# Designing a minibinder against a 3-hydroxyacyl-ACP dehydratase

This site mixes greasy side chains with charged ones and stretches of loop backbone. A binder has to cover the nonpolar parts without stranding polar groups away from water. The target is a 3-hydroxyacyl-ACP dehydratase from unclassified Flavobacteriales, possibly just one domain, and the binder is a 65-residue, three-helix miniprotein. All structures and binding effects here are computed, not measured.

Target sequence: MLINDFFTISDVNNEEGTIEAKIQLNASHQIFEGHFPENPITPGVVQIQIVKEIIESVLERTCLLKEMGRCKFMAILNPNENKEINIVLKHSIEDDILKISAQGSSIDKSVTFFKFNAKYA

Starting binder, the initial lead: QISEEMRQQLRIYIKANNQWIDDVLEKAKEEGENEEEGEAIVKMFREQAKKPLEALLKLLAKILQ

Here is the predicted structure of the unmutated complex.
């Protein structure tokens, strides 16, 4: 679990099928050992897991990742450069499958770190 | 020994990791404003490409539990 270890949710809103969250990142986390002292680089799989854990926390359900599509990592996420980031998740449920469109960006929205679509059971 | 559900998740995460590597390389090629940062990203990627699959699986085990 990365929540309350690698990241914390500092602000969250869930209205009209859209979750908007601000999260704070722990740049000193052990996952950055070997991903460079002084220049921490967040692996893509960590960014995907952050999204899953936000969904589970906000929607109060367990989620099993079943599919991922249209995955793009558009900029390097360095938590020393962006200690807090925005996450926007558009969510809907069809036939008990949770569909998510996810985007992570800098607070001023000048940089997009990732976009992907996913399905969870 | 591992469930089919876990195998499916591992395939998705491994594919996403490969996508992340490809995107980092593409970004390093596109960044013309800071040669030092671009060179550091390329060097970091080359170090990652040399890491065994075991290191990736250990990371995934920590985040997937």
């Amino acid at each position: 679990m990365l929540i309350n270890d690698f990241f914390t949710i500092s602000d969250v809103n869930n209205e009209e099928g859209t979750i908007e969250a601000k999260i704070q990142l722990n740049a000193s986390h052990q996952i950055f050992e070997g991903h460079f002292p002084e220049n921490p680089i967040t692996p893509g799989v960590v960014q995907i897991q952050i999204v899953k854990e936000i969904i589970e926390s906000v929607l109060e359900r367990t989620c099993l990742l079943k599919e991922m599509g249209r995955c793009k990592f558009m900029a390097i996420l360095n938590p020393n450069e962006n200690k807090e980031i925005n996450i926007v998740l558009k969510h809907s449920i069809e036939d008990d499958i949770l569909k998510i469109s996810a985007q992570g960006s800098s607070i001023d929205k000048s940089v997009t770190f990732f976009k992907f679509n996913a399905k969870y059971a | 020994q591992i469930s089919e559900e876990m195998r499916q998740q591992l395939r998705i995460y491994i594919k996403a990791n490969n996508q992340w590597i490809d995107d980092v390389l593409e970004k390093a090629k596109e960044e013309g404003e800071n040669e030092e940062e671009g060179e550091a990203i390329v060097k970091m990627f080359r170090e990652q490409a040399k890491k065994p699959l075991e290191a990736l699986l250990k990371l995934l085990a920590k985040i997937l539990q």

## Candidate 1: Q9E and K27V

In the binder's first helix, Gln9 rests on target Leu64 and Lys27 grazes target Met74. Against the starting design, the pair is predicted to bind better, and it becomes the current lead. Glu9 forms a salt bridge with target Lys52 and hydrogen-bonds to the backbone of Leu65, while Val27 covers target Met74, Ala75 and Ile76. Charge pairing and nonpolar burial could both contribute.

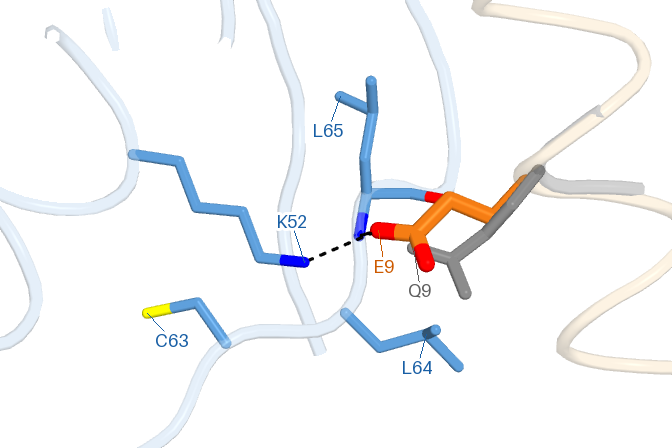
Q9E near target Lys52, Leu64 and Leu65, with the old side chain gray, the new one orange and target residues blue. Dashes in these pictures mark polar contacts in a single prediction; some don't hold up in repeat predictions, and the text doesn't count them.

## Candidate 2: I63L

Binder Ile63, in helix 3, touches target Leu2, Val45 and Gln49 and shares a backbone hydrogen bond with Met1. With I63L, the binder is expected to bind about as tightly, so the lead stays. Leu63 keeps only the contact with target Leu2, suggesting that the others matter little here.

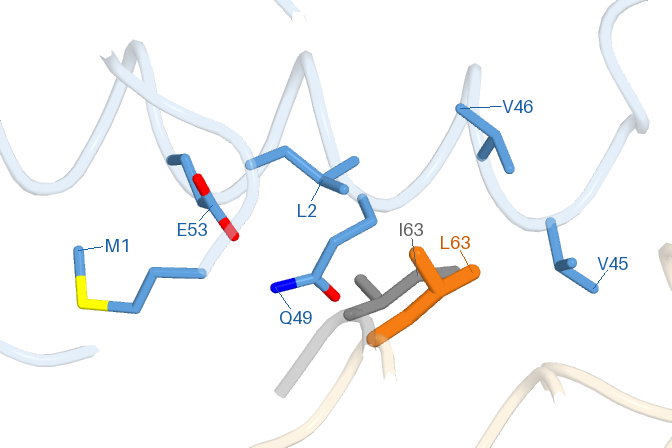
I63L beside target Met1, Leu2, Val45 and Gln49.

## Candidate 3: D23A and L60E

Binder Asp23 pairs with target Lys72 and hydrogen-bonds to the Phe73 backbone, while binder Leu60 leans on target Val45. What follows from these swaps is a large predicted impairment, and both are dropped. No reliable complex emerges. Removing a polar anchor or putting a charge against valine could each be responsible.

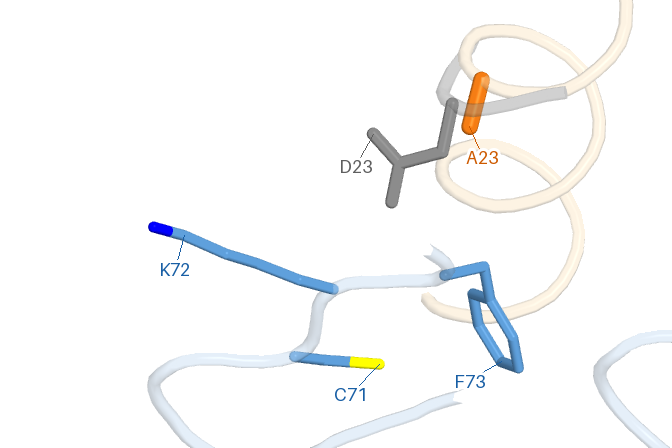
D23A beside target Cys71, Lys72 and Phe73.

## Candidate 4: A16L and I41V

Binder Ala16 barely reaches target Ile48, Met68 and Phe73, and binder Ile41, in helix 2, has no consistent contact. In this variant, predicted recognition is essentially intact, and the lead is unchanged. Leu16 fits against target Ile48, Met68 and Cys71, but binder Gln19 loses Cys71 and Val41 stays unengaged. There seems to be room for leucine, without a net reward.

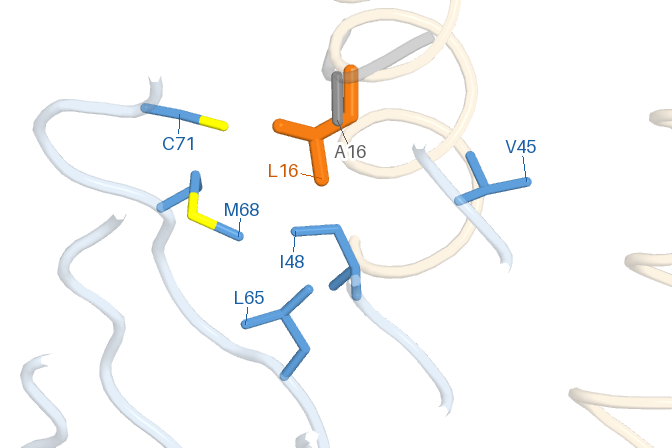
A16L among target Ile48, Met68 and Cys71.

## Candidate 5: W20I

Binder Trp20 lies across target Ile41, Thr42, Pro43, Gly44 and Phe73. Under W20I, the interface is predicted to become far weaker, so tryptophan stays. The variant has no dependable pose. Isoleucine is hydrophobic too, but probably cannot replace a broad, flat ring.

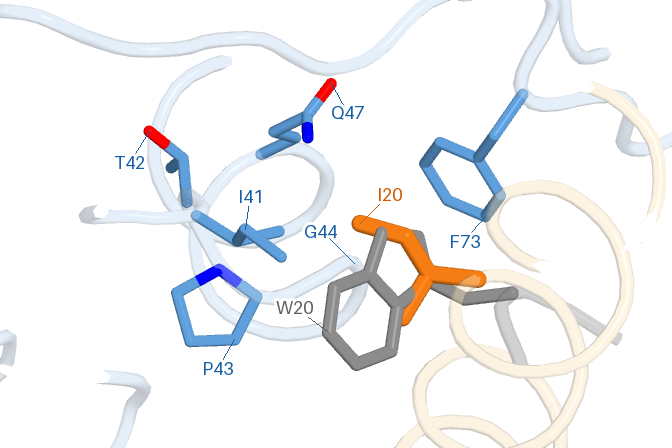
W20I beside target Pro43, Gly44 and Phe73.

## Candidate 6: W20Y and E47F

Trp20 is swapped again on that same patch, along with binder Glu47, which makes no lasting contact. The pair is predicted to be roughly equivalent to the current lead and is not adopted. Tyr20 covers target Pro43, Gly44 and Phe73 and hydrogen-bonds to the Thr42 backbone, while Phe47 stays out of the interface. An aromatic ring appears to be what position 20 needs.

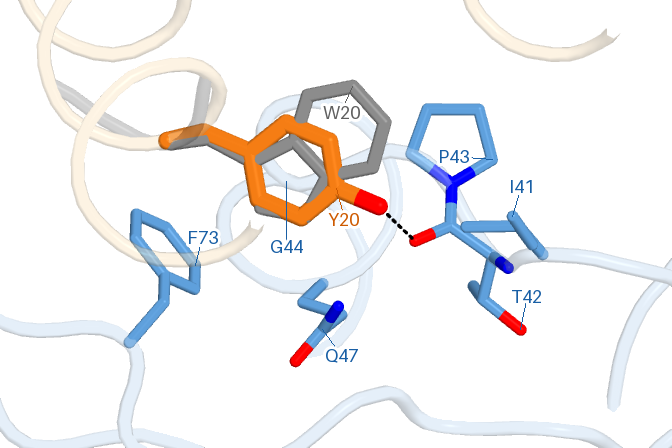
W20Y beside target Thr42, Pro43, Gly44 and Phe73.

## Candidate 7: N17Q and L56K

Binder Asn17 just brushes target Val45, and binder Leu56 sits against that same valine. With both swaps, the binder is expected to bind more tightly, giving a new lead. Gln17 hydrogen-bonds to the backbone of target Gly44 and Val45, plausibly thanks to its extra methylene. Lys56 leaves the interface, while binder Glu37 and Ile41 pick up target Asn39 and Phe36, respectively. The two swaps' contributions cannot be separated.

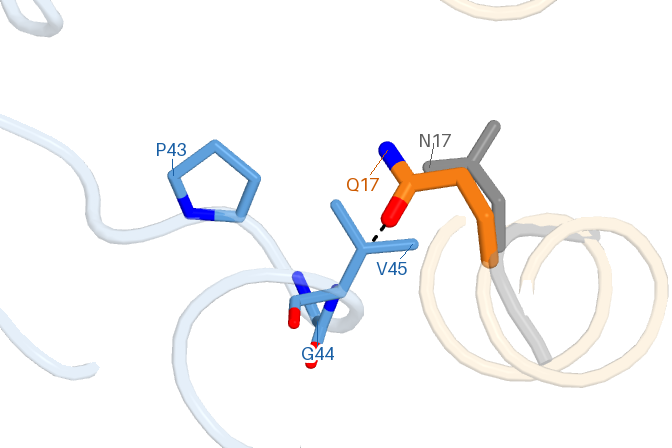
N17Q beside target Pro43, Gly44 and Val45.

## Candidate 8: A40L and L64Y

Binder Ala40 touches target Phe36, and binder Leu64 touches target Gln49. The computed consequence for binding is impairment, so neither swap is kept. Both larger residues lose their contacts, and binder Phe45 and Gln48 meet Phe36 instead. The added bulk may disturb how helices 2 and 3 sit.

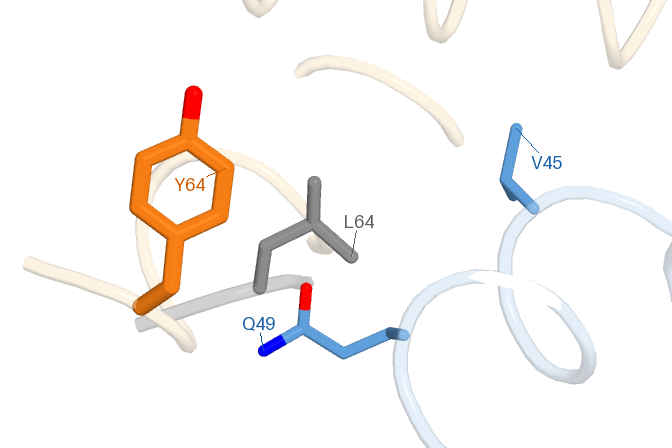
L64Y near target Val45 and Gln49.

## Candidate 9: E9Y

Binder Glu9 engages target Lys52, Leu64 and the Leu65 backbone. In the E9Y variant, predicted recognition is poorer, and glutamate stays. Tyr9 still lies on both leucines but makes neither the salt bridge nor the hydrogen bond, which suggests those polar links earn their place.

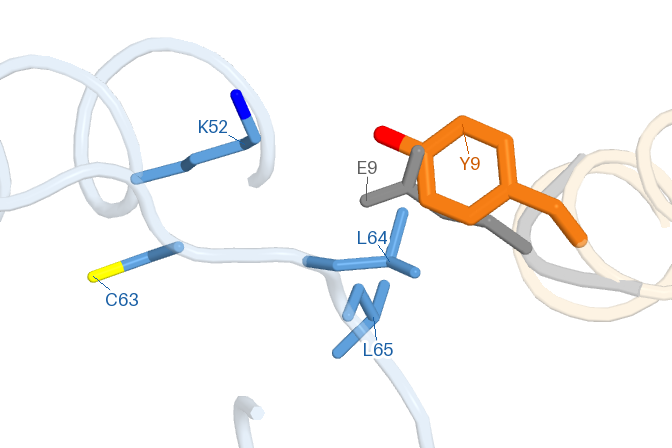
E9Y near target Lys52, Leu64 and Leu65.

## Candidate 10: E9W and I41L

Glu9, the partner of target Lys52, changes together with binder Ile41, which touches target Phe36 and Ile41. Under these swaps, the modelled interface becomes far weaker, and the lead holds. Trp9 keeps the leucine contacts but loses the polar ones, as tyrosine does. Leu41 only skims target Asn39, so losses at both positions probably add up.

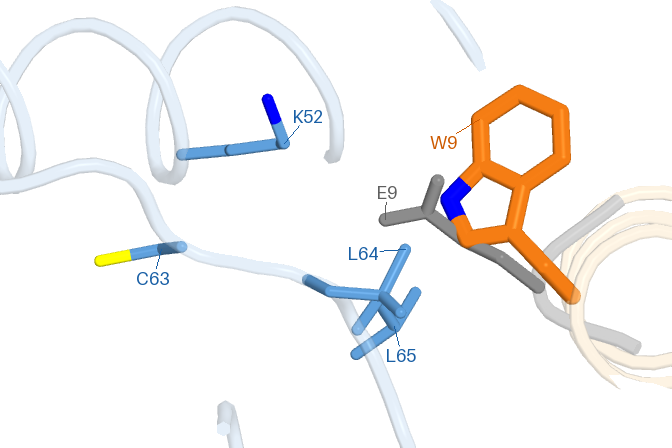
E9W near target Lys52, Leu64 and Leu65.

## Candidate 11: I12D

Binder Ile12 sits on the target strand at Leu65 and Lys66. Compared with the current lead, I12D is predicted to be far worse and is discarded. Asp12 lies against target Leu65 and Met68, with no salt bridge to Lys66. Burying an unpaired carboxylate is the likely cost.

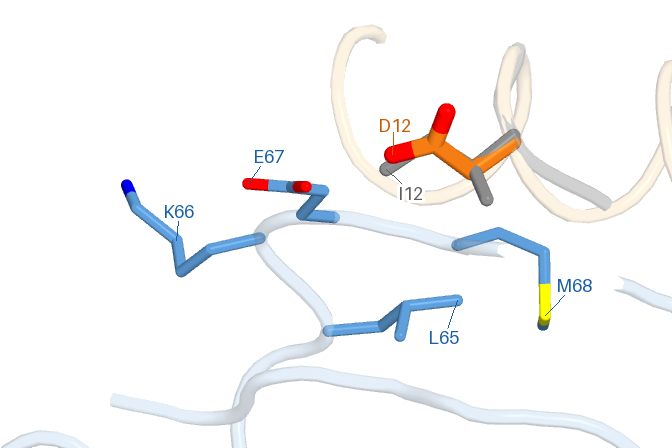
I12D beside target Leu65, Lys66, Glu67 and Met68.

## Candidate 12: A16Q and E37H

Binder Ala16 lightly touches target Ile48, Met68, Cys71 and Phe73, while binder Glu37 hydrogen-bonds to target Asn39. With this pair, the binder is expected to bind far less tightly, so the lead stays. No trustworthy pose is found. An amide may suit that greasy recess less well than leucine, though His37 could also be responsible.

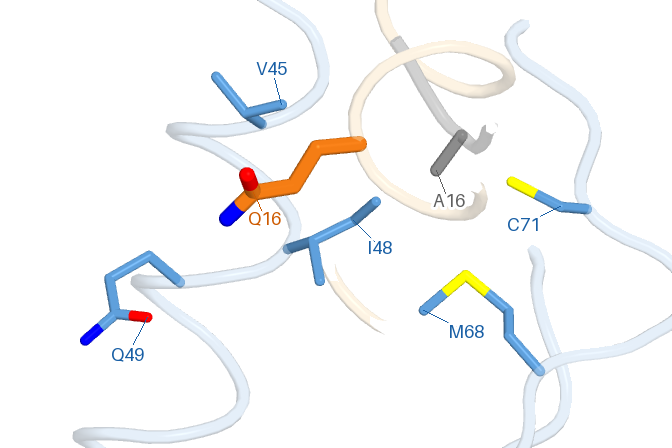
A16Q laid onto the earlier design's pose, near target Ile48, Met68 and Cys71.

## Candidate 13: E37A and I41R

In binder helix 2, Glu37 bonds to target Asn39, and Ile41 contacts target Phe36 and Ile41. Changing both leads to a predicted impairment, and neither is carried forward. Ala37 and Arg41 have no stable partners. The cost may be the missing hydrogen bond, the lost nonpolar contact, or both.

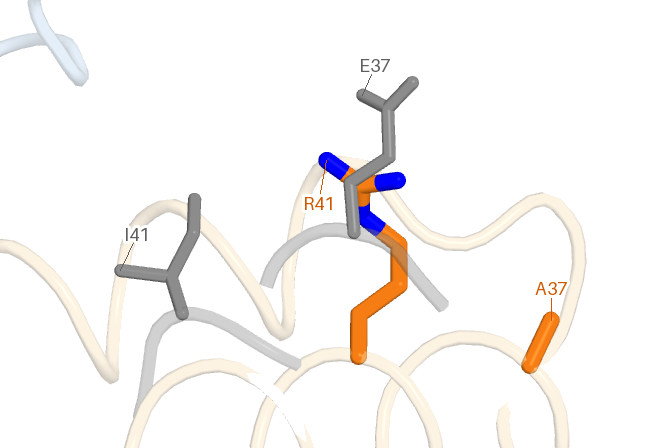
I41R and E37A, with the old binder laid onto the new pose and no target residue close enough to draw.

## Candidate 14: Q17L

Binder Gln17 hydrogen-bonds to the backbone of target Gly44 and Val45. In the Q17L variant, modelled recognition is poorer, so the swap is dropped. Leu17 hardly touches Val45 and has no polar side-chain atoms, probably leaving those backbone groups unsatisfied.

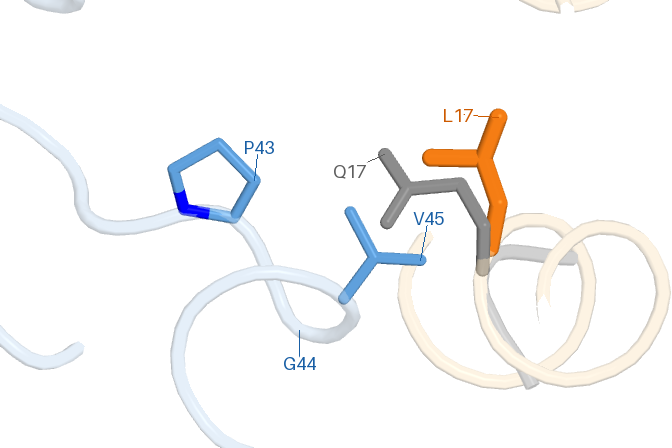
Q17L beside target Pro43, Gly44 and Val45.

## Candidate 15: Q17H

This swap replaces the same glutamine, which also rests on target Val45. Under Q17H, the interface is predicted to weaken, and Gln17 stays. His17 keeps the valine contact but neither hydrogen bond. Polarity alone seems insufficient without glutamine's reach and geometry.

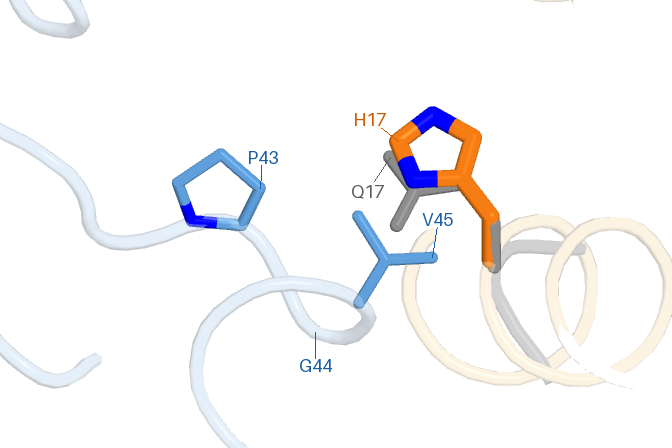
Q17H beside target Pro43, Gly44 and Val45.

## Candidate 16: Q65M

The binder's terminal Gln65 shares a backbone hydrogen bond with target Met1. Q65M is predicted to bind better than the current lead and replaces it. Met65 only grazes Met1, while binder Leu64 gains a backbone hydrogen bond to target Gln49. The tail may settle differently, but the contacts do not clearly explain the gain.

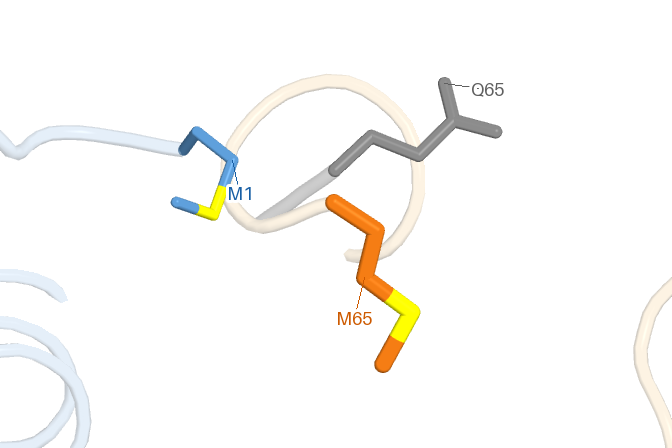
Q65M beside target Met1.

## Candidate 17: A28I and I63L

Binder Ala28, in helix 1, has no persistent contact, and binder Ile63 now rests on target Ile31. With both swaps, the binder is expected to bind more tightly, and this becomes the lead. Ile28 reaches target Ile76, while Leu63 only brushes target Met1, Leu2 and Ile31. The new nonpolar contact is the likelier cause, since I63L alone is neutral in candidate 2, although that background differs.

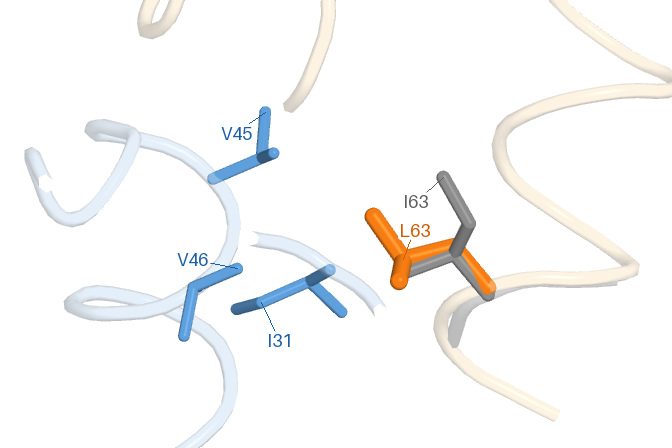
I63L near target Ile31, Val45 and Val46.

## Candidate 18: V24I and L60M

Binder Val24 touches target Ile76, and binder Leu60 touches target Val45. The predicted effect of swapping both is impaired binding, so the lead holds. Both contacts survive and Ile24 adds target Ala75, while binder Ile41 loses target His35. These small changes offer no clear explanation.

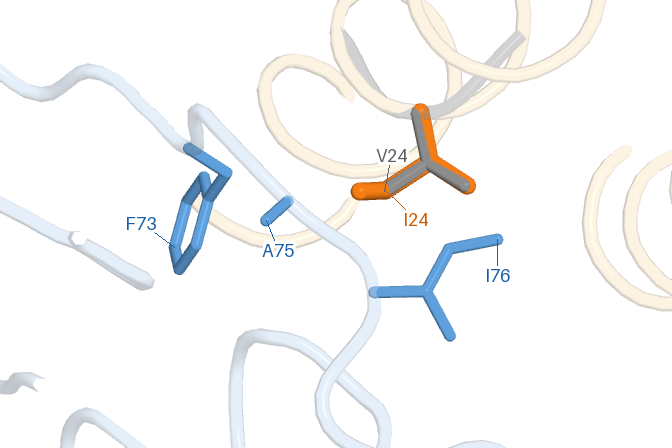
V24I near target Phe73, Ala75 and Ile76.

## Candidate 19: Q19N and I41K

Binder Gln19 lies on target Cys71, and binder Ile41 meets target His35, Phe36 and Ile41. In this variant, predicted recognition is far poorer, and it is set aside. The pose shifts, Asn19 barely reaches Cys71, and Lys41 disengages. As with arginine, a charge may suit this largely nonpolar patch poorly, though Asn19 could contribute.

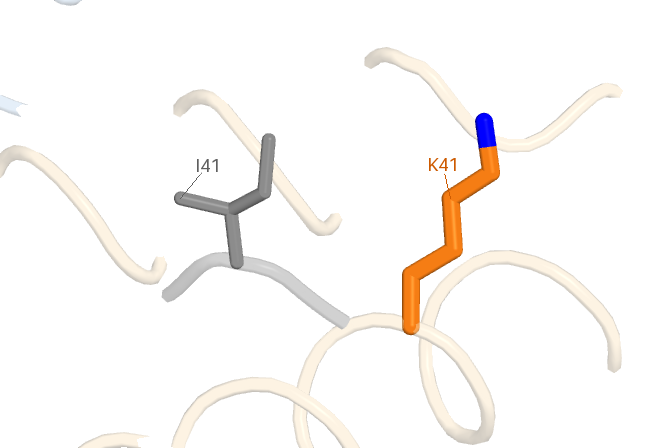
I41K, with the old binder laid onto the new pose and no target residue close enough to draw.

## What this target wants

The best design is candidate 17, carrying Q9E, N17Q, K27V, A28I, L56K, I63L and Q65M. It is predicted to bind far better than the start, with a confidently modelled interface.

Final binder: QISEEMRQELRIYIKAQNQWIDDVLEVIKEEGENEEEGEAIVKMFREQAKKPLEAKLKLLAKLLM

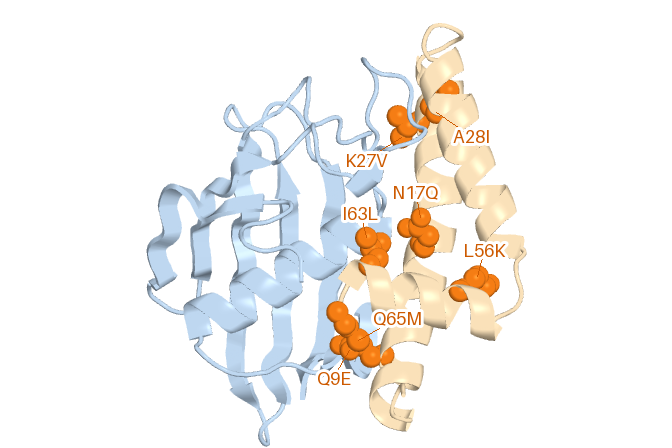
The final complex, with the target pale blue, the binder pale orange and side chains that differ from the start as orange spheres.

The predictions favor a binder whose first helix carries most of the interface. They call for an aromatic ring at binder position 20 over target Pro43, Gly44 and Phe73, and a nonpolar residue at 12 against target Leu65. Glutamate at 9 serves target Lys52, and glutamine at 17 serves the target's Gly44 and Val45 backbone.

The favored design also keeps binder Asp23 paired with target Lys72, Val24, Val27 and Ile28 around target Ala75 and Ile76, Ile41 on target Phe36, and Leu60 on target Val45, though none of these is tested alone. Binder Tyr13 bonds to target Gln49 but is never varied. Met65 is favored for unclear reasons.

The predictions argue against charge at binder position 12 and, less certainly, at 41 and 60. They also disfavor losing the ring at 20, or trading the polar links at 9 and 17 for side chains that merely touch the target.